The target is histidinol-phosphatase from Bacillota, an enzyme of histidine biosynthesis; the sequence here may be one domain of it. The site is mostly helical, with some loop residues, and mixes hydrophobic, polar and charged side chains.

Target sequence: MRDWHIHLERGPYTVEWAEQFVRRAEKLGISEICLLEHSVRFFEFHPTFAQARAYNDYQRQWFDEKVQTARHLDEFKRFGDRLRAKNYPVKIKLGLEICYFPQHADVIEQVTRDGYFDLLLGSVHWIDNWTFNQRKNQWQGRNVNALYRRYFELQNQAADSGLFDILAHPDLIRCFGFAPDFNLNEQYKTLCQKVKAQGMLLEMNGAKGPGLHPDFLAVAKACGVQFSAGSDAHCPEDVGKNLPAIYRRLAEG

Our starting minibinder, 65 residues long: SSLTGLSDAEIDVLKFIRAEYKKRKADGDSAGARRYRRGAAKFYRILARARGTYNSEEFDAFLAE

In silico complex, binder last:
């Protein structure tokens, strides 16, 4: 098993912190991990958040708190070099989970063009600069059908950008249990065709359960999409979360 | 102040980073001040170079305000 979605953000850039994740992976028989940071962690990506910060007072406060602990990307790169120089039985990849903002694709390309990272995960965390996945009560008065249509348009744009190796948690819009009143198979098919055409991987994310909605997974398999698996762990205890069930679902059919 | 090629929303983020720089400097936190000053510089350079509008004199004036 491989866990390609693990965040280090809750601790320092030390070997001691990272090794807690590595030891957990070893105990679970995980052969390879990818250690990530969110793009908001780094000053180099902060320009991409300008419109999200401006959207409302909640998002301004959220972003300004992230700036309080901001780091330079070269700090993470130097830490990654120290960590990968060690000889662990678990293979260590280094990557980023990047919030996709279509108006800032040029910034994302510029920051990542040196090819340092093993994996770039693209994430639609924002619908027209609004955070749909942080507070359930912010959905009050919103048009769920329109949000789902727009979310998949943004997912298509992220895939078409060519910026990412993996499209992360591509059904995240379901996170609070709001569902559209129409069938999403056309949206799934269009997205899966773009993911395949770009040579990207579609993520089976373990944060909230064993990966994708059944209809989404069925369409993705029929399109011949390749998959990645990730726990979305933010602490060592969550490494490998839902991965056995994810790998079982991928092997079925 | 005006930074050619940046939107008002982008300048507002940069103003916040500059404010953090000046706060750390005033508090005698030289390492923190350097961190945020480098952060402001990287923010500006990345946007302005991506857009072909890089101007070190405009940025130096902005940072000094």

Every complex here is modelled, and every binding outcome is predicted rather than measured. Each trial mutates the parent sequence, meaning the best design so far, and is compared with it.

## Trial 1: S56K

Binder Ser56, in helix 3, makes no lasting contact with the target. How would S56K change the modelled interaction?

Prediction: It would strengthen it, and S56K joins the parent sequence. Lys56 has no steady partner either, so contacts don't explain the gain.

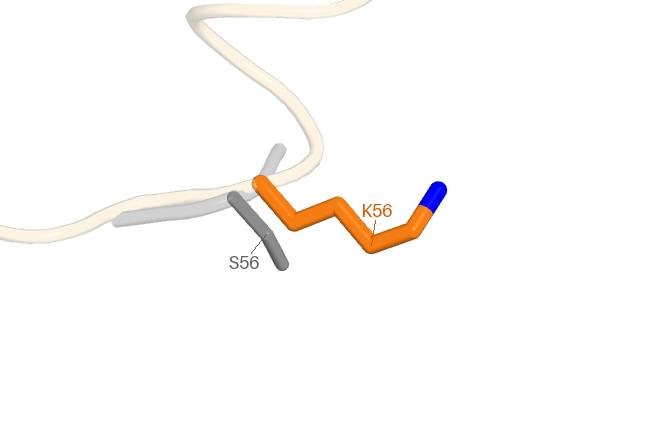
S56K, with the old side chain gray and the new one orange; target residues, blue in close-ups, are too distant to appear. Only one of the repeated predictions is pictured each time, with dashes for its possible hydrogen bonds; a bond that most other predictions lack is treated as absent in the text.

## Trial 2: G39N

Binder Gly39, in helix 2, just grazes target Phe43 and His72. Would G39N be a step backward?

Prediction: Yes, computed binding worsens, so Gly39 stays. Asn39 rests against target Phe43 and hydrogen-bonds to His72. Other contacts appear too, but binder Ile17, Glu20 and Arg35 lose interactions with target Phe43, Gln68 and His72, respectively. Added bulk here probably disturbs the surrounding fit.

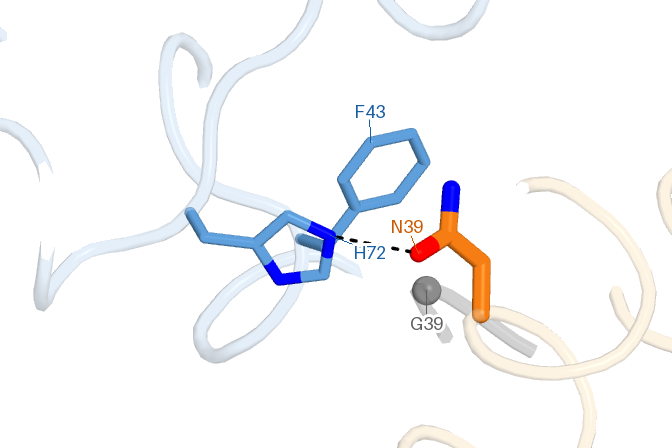
G39N beside target Phe43 and His72.

## Trial 3: E20Q

In helix 1, binder Glu20 hydrogen-bonds to target Gln68. Is it true that E20Q would leave predicted binding unaffected?

Prediction: No, it would rise, and E20Q is carried forward. Gln20 keeps the hydrogen bond. A neutral amide may suit this partner because it both donates and accepts, and sheds water more easily than a carboxylate.

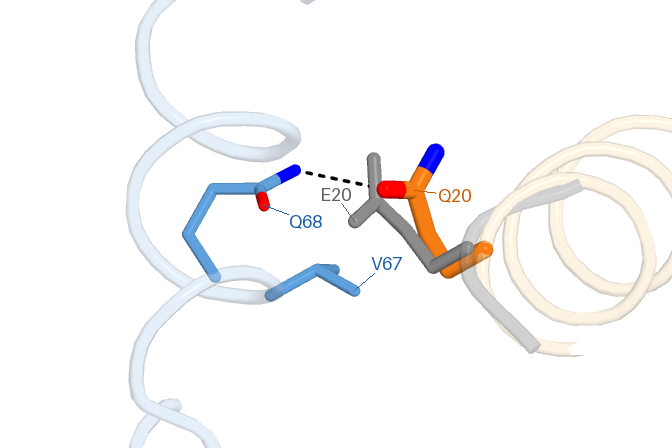
E20Q with target Val67 and Gln68.

## Trial 4: G39Y

Binder Gly39 lies in faint contact with target Phe43 and His72. If the binder carried G39Y, would its modelled binding get stronger?

Prediction: No, it would weaken instead, and we keep glycine. The binder shifts position, leaving Tyr39 without a stable contact. Together with asparagine, this suggests little room for a side chain here.

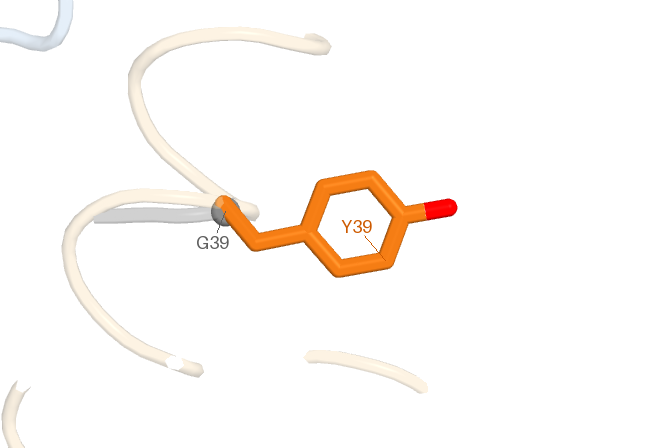
G39Y, with the old binder overlaid on the new pose and no target residue near enough to draw.

## Trial 5: I46L

Binder Ile46, in helix 2, nestles against target Glu44, Val107 and Val111, while its backbone hydrogen-bonds to Gln110. Would you keep I46L or drop it?

Prediction: Either way; computed binding hardly shifts, and Ile46 stays. The binder moves, Leu46 holds none of those contacts, and binder Lys42 now meets target Gly115. The new placement may compensate for the losses.

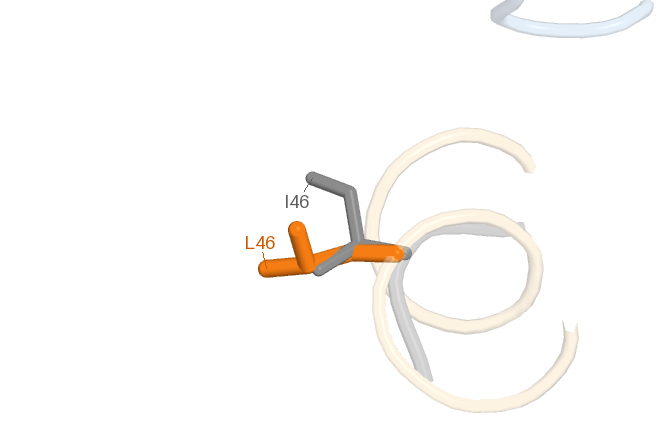
I46L, with the old binder superimposed on the new pose and no target residue within drawing range.

## Trial 6: R51N

Binder Arg51, in helix 2, only brushes target His104. Do you think R51N pushes predicted affinity up or down?

Prediction: Neither direction, it seems, so the parent sequence stands. Asn51 makes no persistent contact, suggesting that the arginine's light touch contributes little.

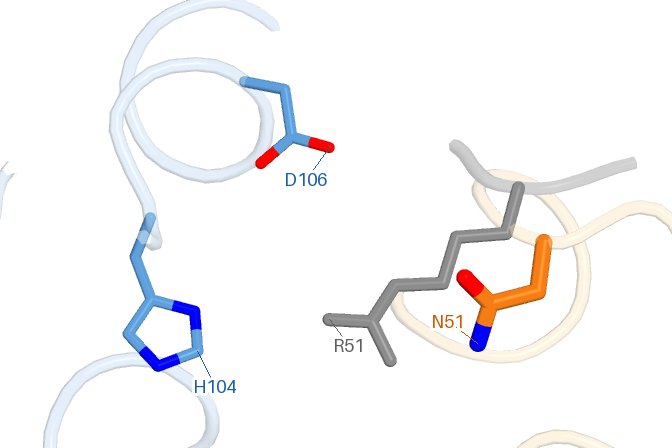
R51N near target His104 and Asp106.

## Trial 7: R49K

Binder Arg49, also in helix 2, skims target Gln110. How would R49K change the modelled interaction?

Prediction: It likely wouldn't change it, and Arg49 remains. Lys49 touches the same residue just as lightly. Exchanging long, positive side chains at the margin probably alters little.

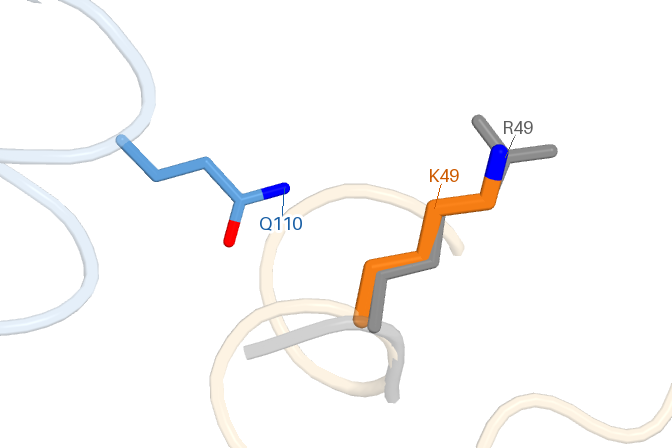
R49K beside target Gln110.

## Trial 8: K42V

Binder Lys42, in helix 2, lies against target Glu44 and His72, forming a salt bridge with the former and a hydrogen bond with the latter. Would K42V be a step backward?

Prediction: No, a step forward, and K42V enters the parent sequence. Val42 gives up those polar bonds and sits against target Phe43 and Glu44. Exposed salt bridges compete with water, so covering an aromatic ring with a compact hydrophobic side chain may be worth more.

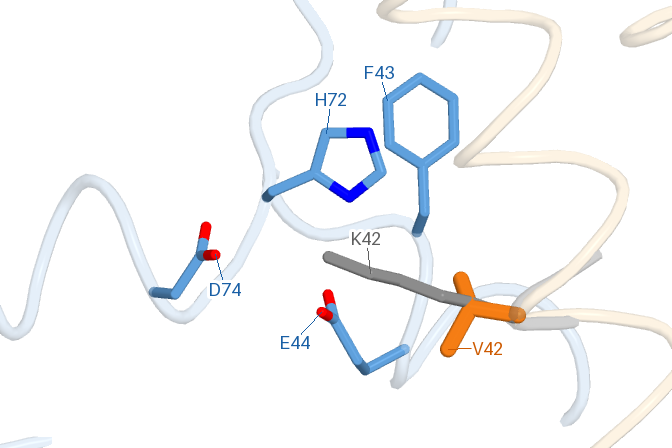
K42V among target Phe43, Glu44, His72 and Asp74.

## Trial 9: R49K

In the updated parent sequence, binder Arg49 has no consistent target contact. Is it true that R49K would leave predicted binding unaffected here?

Prediction: Yes, essentially unaffected, and the mutation is set aside. Lys49 just reaches target Gln110, apparently too lightly to matter.

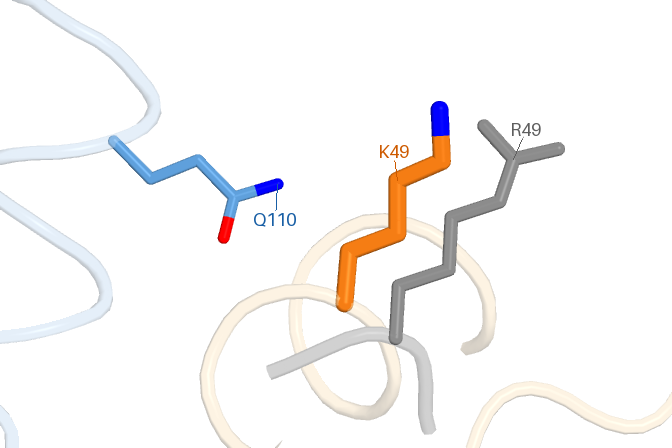
R49K with target Gln110.

## Trial 10: R35N

Binder Arg35, in helix 2, leans on target Phe43, hydrogen-bonds to the backbone of Ala70 and forms a salt bridge with Glu75. Its own backbone bonds to target His72. With R35N, would modelled binding get stronger?

Prediction: No, it would stay about the same, so Arg35 remains. Asn35 loses the salt bridge, keeps the rest and adds a hydrogen bond to target His72. Perhaps the exchange is even, or the bridge contributes little.

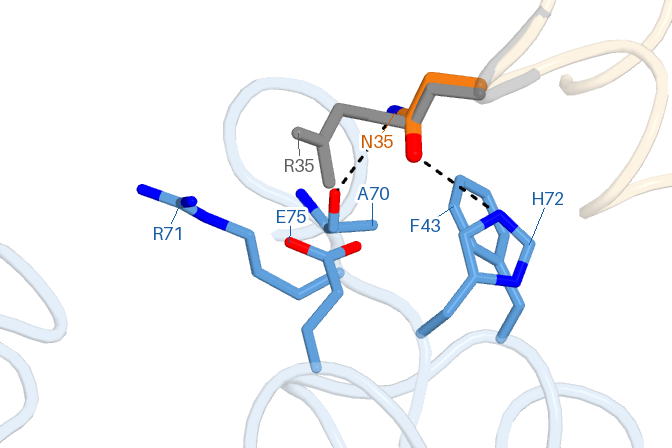
R35N among target Phe43, Ala70, Arg71, His72 and Glu75.

## Trial 11: R34E

Binder Arg34 sits in helix 2 without a regular partner on the target. Would you keep R34E or drop it?

Prediction: Keep it; computed binding improves, and R34E joins the parent sequence. Glu34 has no steady target contact either, so contacts offer no explanation. Reversing the charge might ease repulsion within this arginine-rich helix.

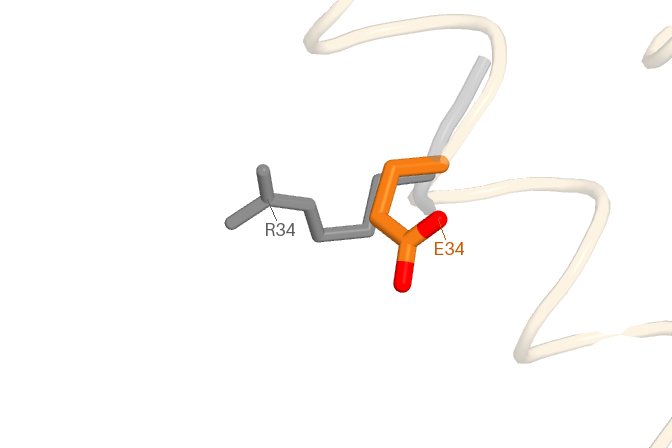
R34E, with no target residue close enough to show.

## Trial 12: F16Y

Binder Phe16, in helix 1, presses against target Asp64 and Val67. In your opinion, does F16Y push predicted affinity up or down?

Prediction: Neither, it seems, and Phe16 stays. Tyr16 preserves the packing and adds a hydrogen bond to target Gln68. That bond may only repay the cost of taking the hydroxyl out of water.

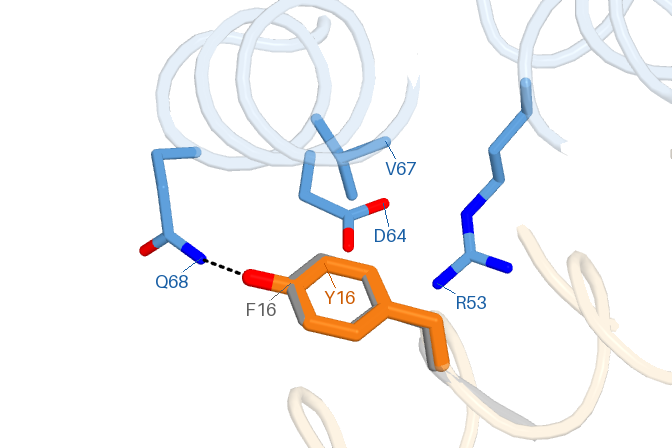
F16Y with target Arg53, Asp64, Val67 and Gln68.

## Trial 13: F16R

The ring of binder Phe16 still covers target Asp64 and Val67. How would F16R change the modelled interaction?

Prediction: It would weaken it greatly, so we retain Phe16. Arg16 touches target Asp64 but loses Val67. Hydrogen bonds also vanish from binder Gln20 and Arg24 to target Gln68, and from binder Arg35 to the backbone of target Ala70. An aromatic ring, whether phenylalanine or tyrosine, probably seats the helix so that these bonds can form.

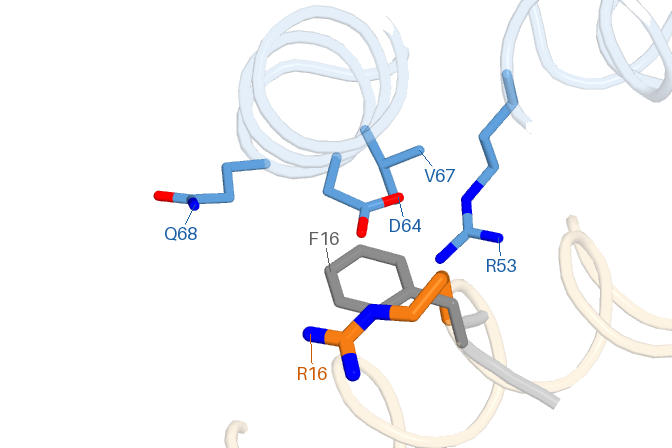
F16R with target Arg53, Asp64, Val67 and Gln68.

## Trial 14: V13P

Binder Val13, in helix 1, fits against target Ala50 and Phe63. Would V13P be a step backward?

Prediction: Yes, computed binding worsens, and Val13 stays. Pro13 keeps target Ala50 but trades Phe63 for Arg53. Binder Ala9 leaves target Ala50, while binder Gln20 and Arg24 lose their bonds to target Gln68. Proline lacks a backbone amide hydrogen and likely distorts the helix.

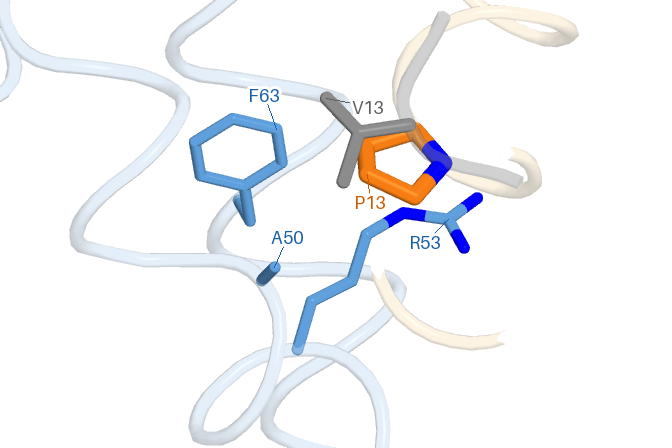
V13P beside target Ala50, Arg53 and Phe63.

## Trial 15: Y36F

Binder Tyr36, in helix 2, rests on target Phe43 and Val67 and hydrogen-bonds to the target backbone at Val67 and Gln68. Is it true that Y36F would leave predicted binding unaffected?

Prediction: Yes, essentially, and Tyr36 remains. Phe36 lacks those hydrogen bonds but lies against target Phe43, Val67 and Gln68. Binder Arg35 also loses its salt bridge to target Glu75. The ring seems to matter more than the hydroxyl.

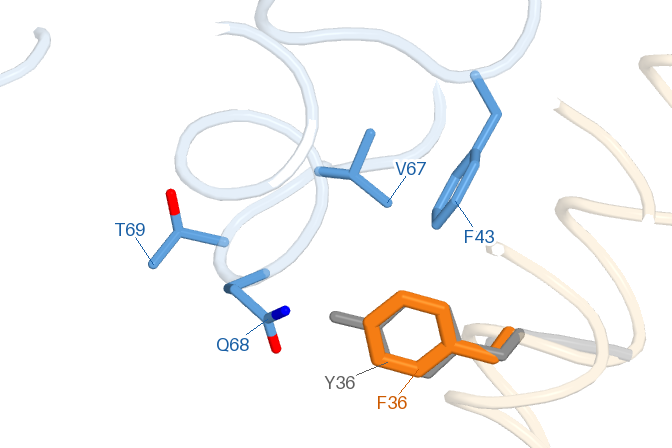
Y36F with target Phe43, Val67, Gln68 and Thr69.

## What the target wants

The best design carries S56K+E20Q+K42V+R34E and is predicted to bind far better than the start, with a confidently modelled interface.

Final sequence: SSLTGLSDAEIDVLKFIRAQYKKRKADGDSAGAERYRRGAAVFYRILARARGTYNKEEFDAFLAE

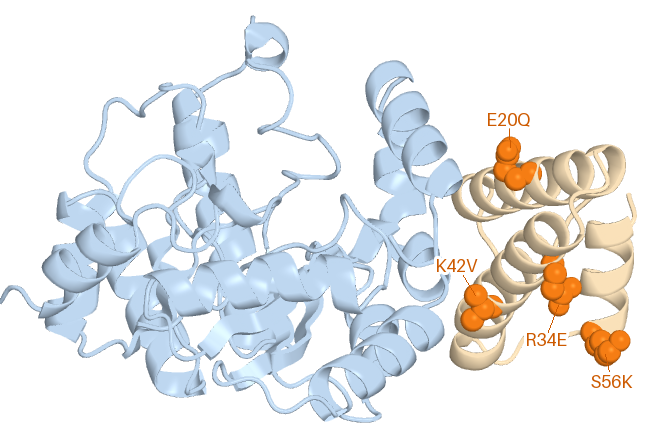
The final complex, with the target pale blue, the binder pale orange and the mutated side chains as orange spheres.

On binder helix 1, the predictions favor hydrophobic packing: Ala9 and Val13 on target Ala50, Val13 also on target Phe63, and Ile17 on target Phe43. Position 16 calls for an aromatic ring against target Asp64 and Val67. Binder Gln20 and Arg24 hydrogen-bond to target Gln68, with glutamine preferred to glutamate at 20.

On helix 2, they favor glycine at 39 and valine over lysine at 42, and accept tyrosine or phenylalanine at 36, all near target Phe43. Position 35 takes arginine or asparagine to bond with the target's loop. Binder Arg38 pairs with target Asp74, binder Phe43 and Leu47 cover target Pro47, and binder Ile46 meets target Glu44 and Val107, though the trials establish no preference at those positions.

Away from direct contact, the predictions favor binder Lys56 and Glu34, for uncertain reasons. They argue against bulk at 39, proline at 13 and, most strongly, arginine at 16. An added hydrogen bond alone is no guarantee of better predicted binding, so judge each mutation by the whole interface it leaves behind.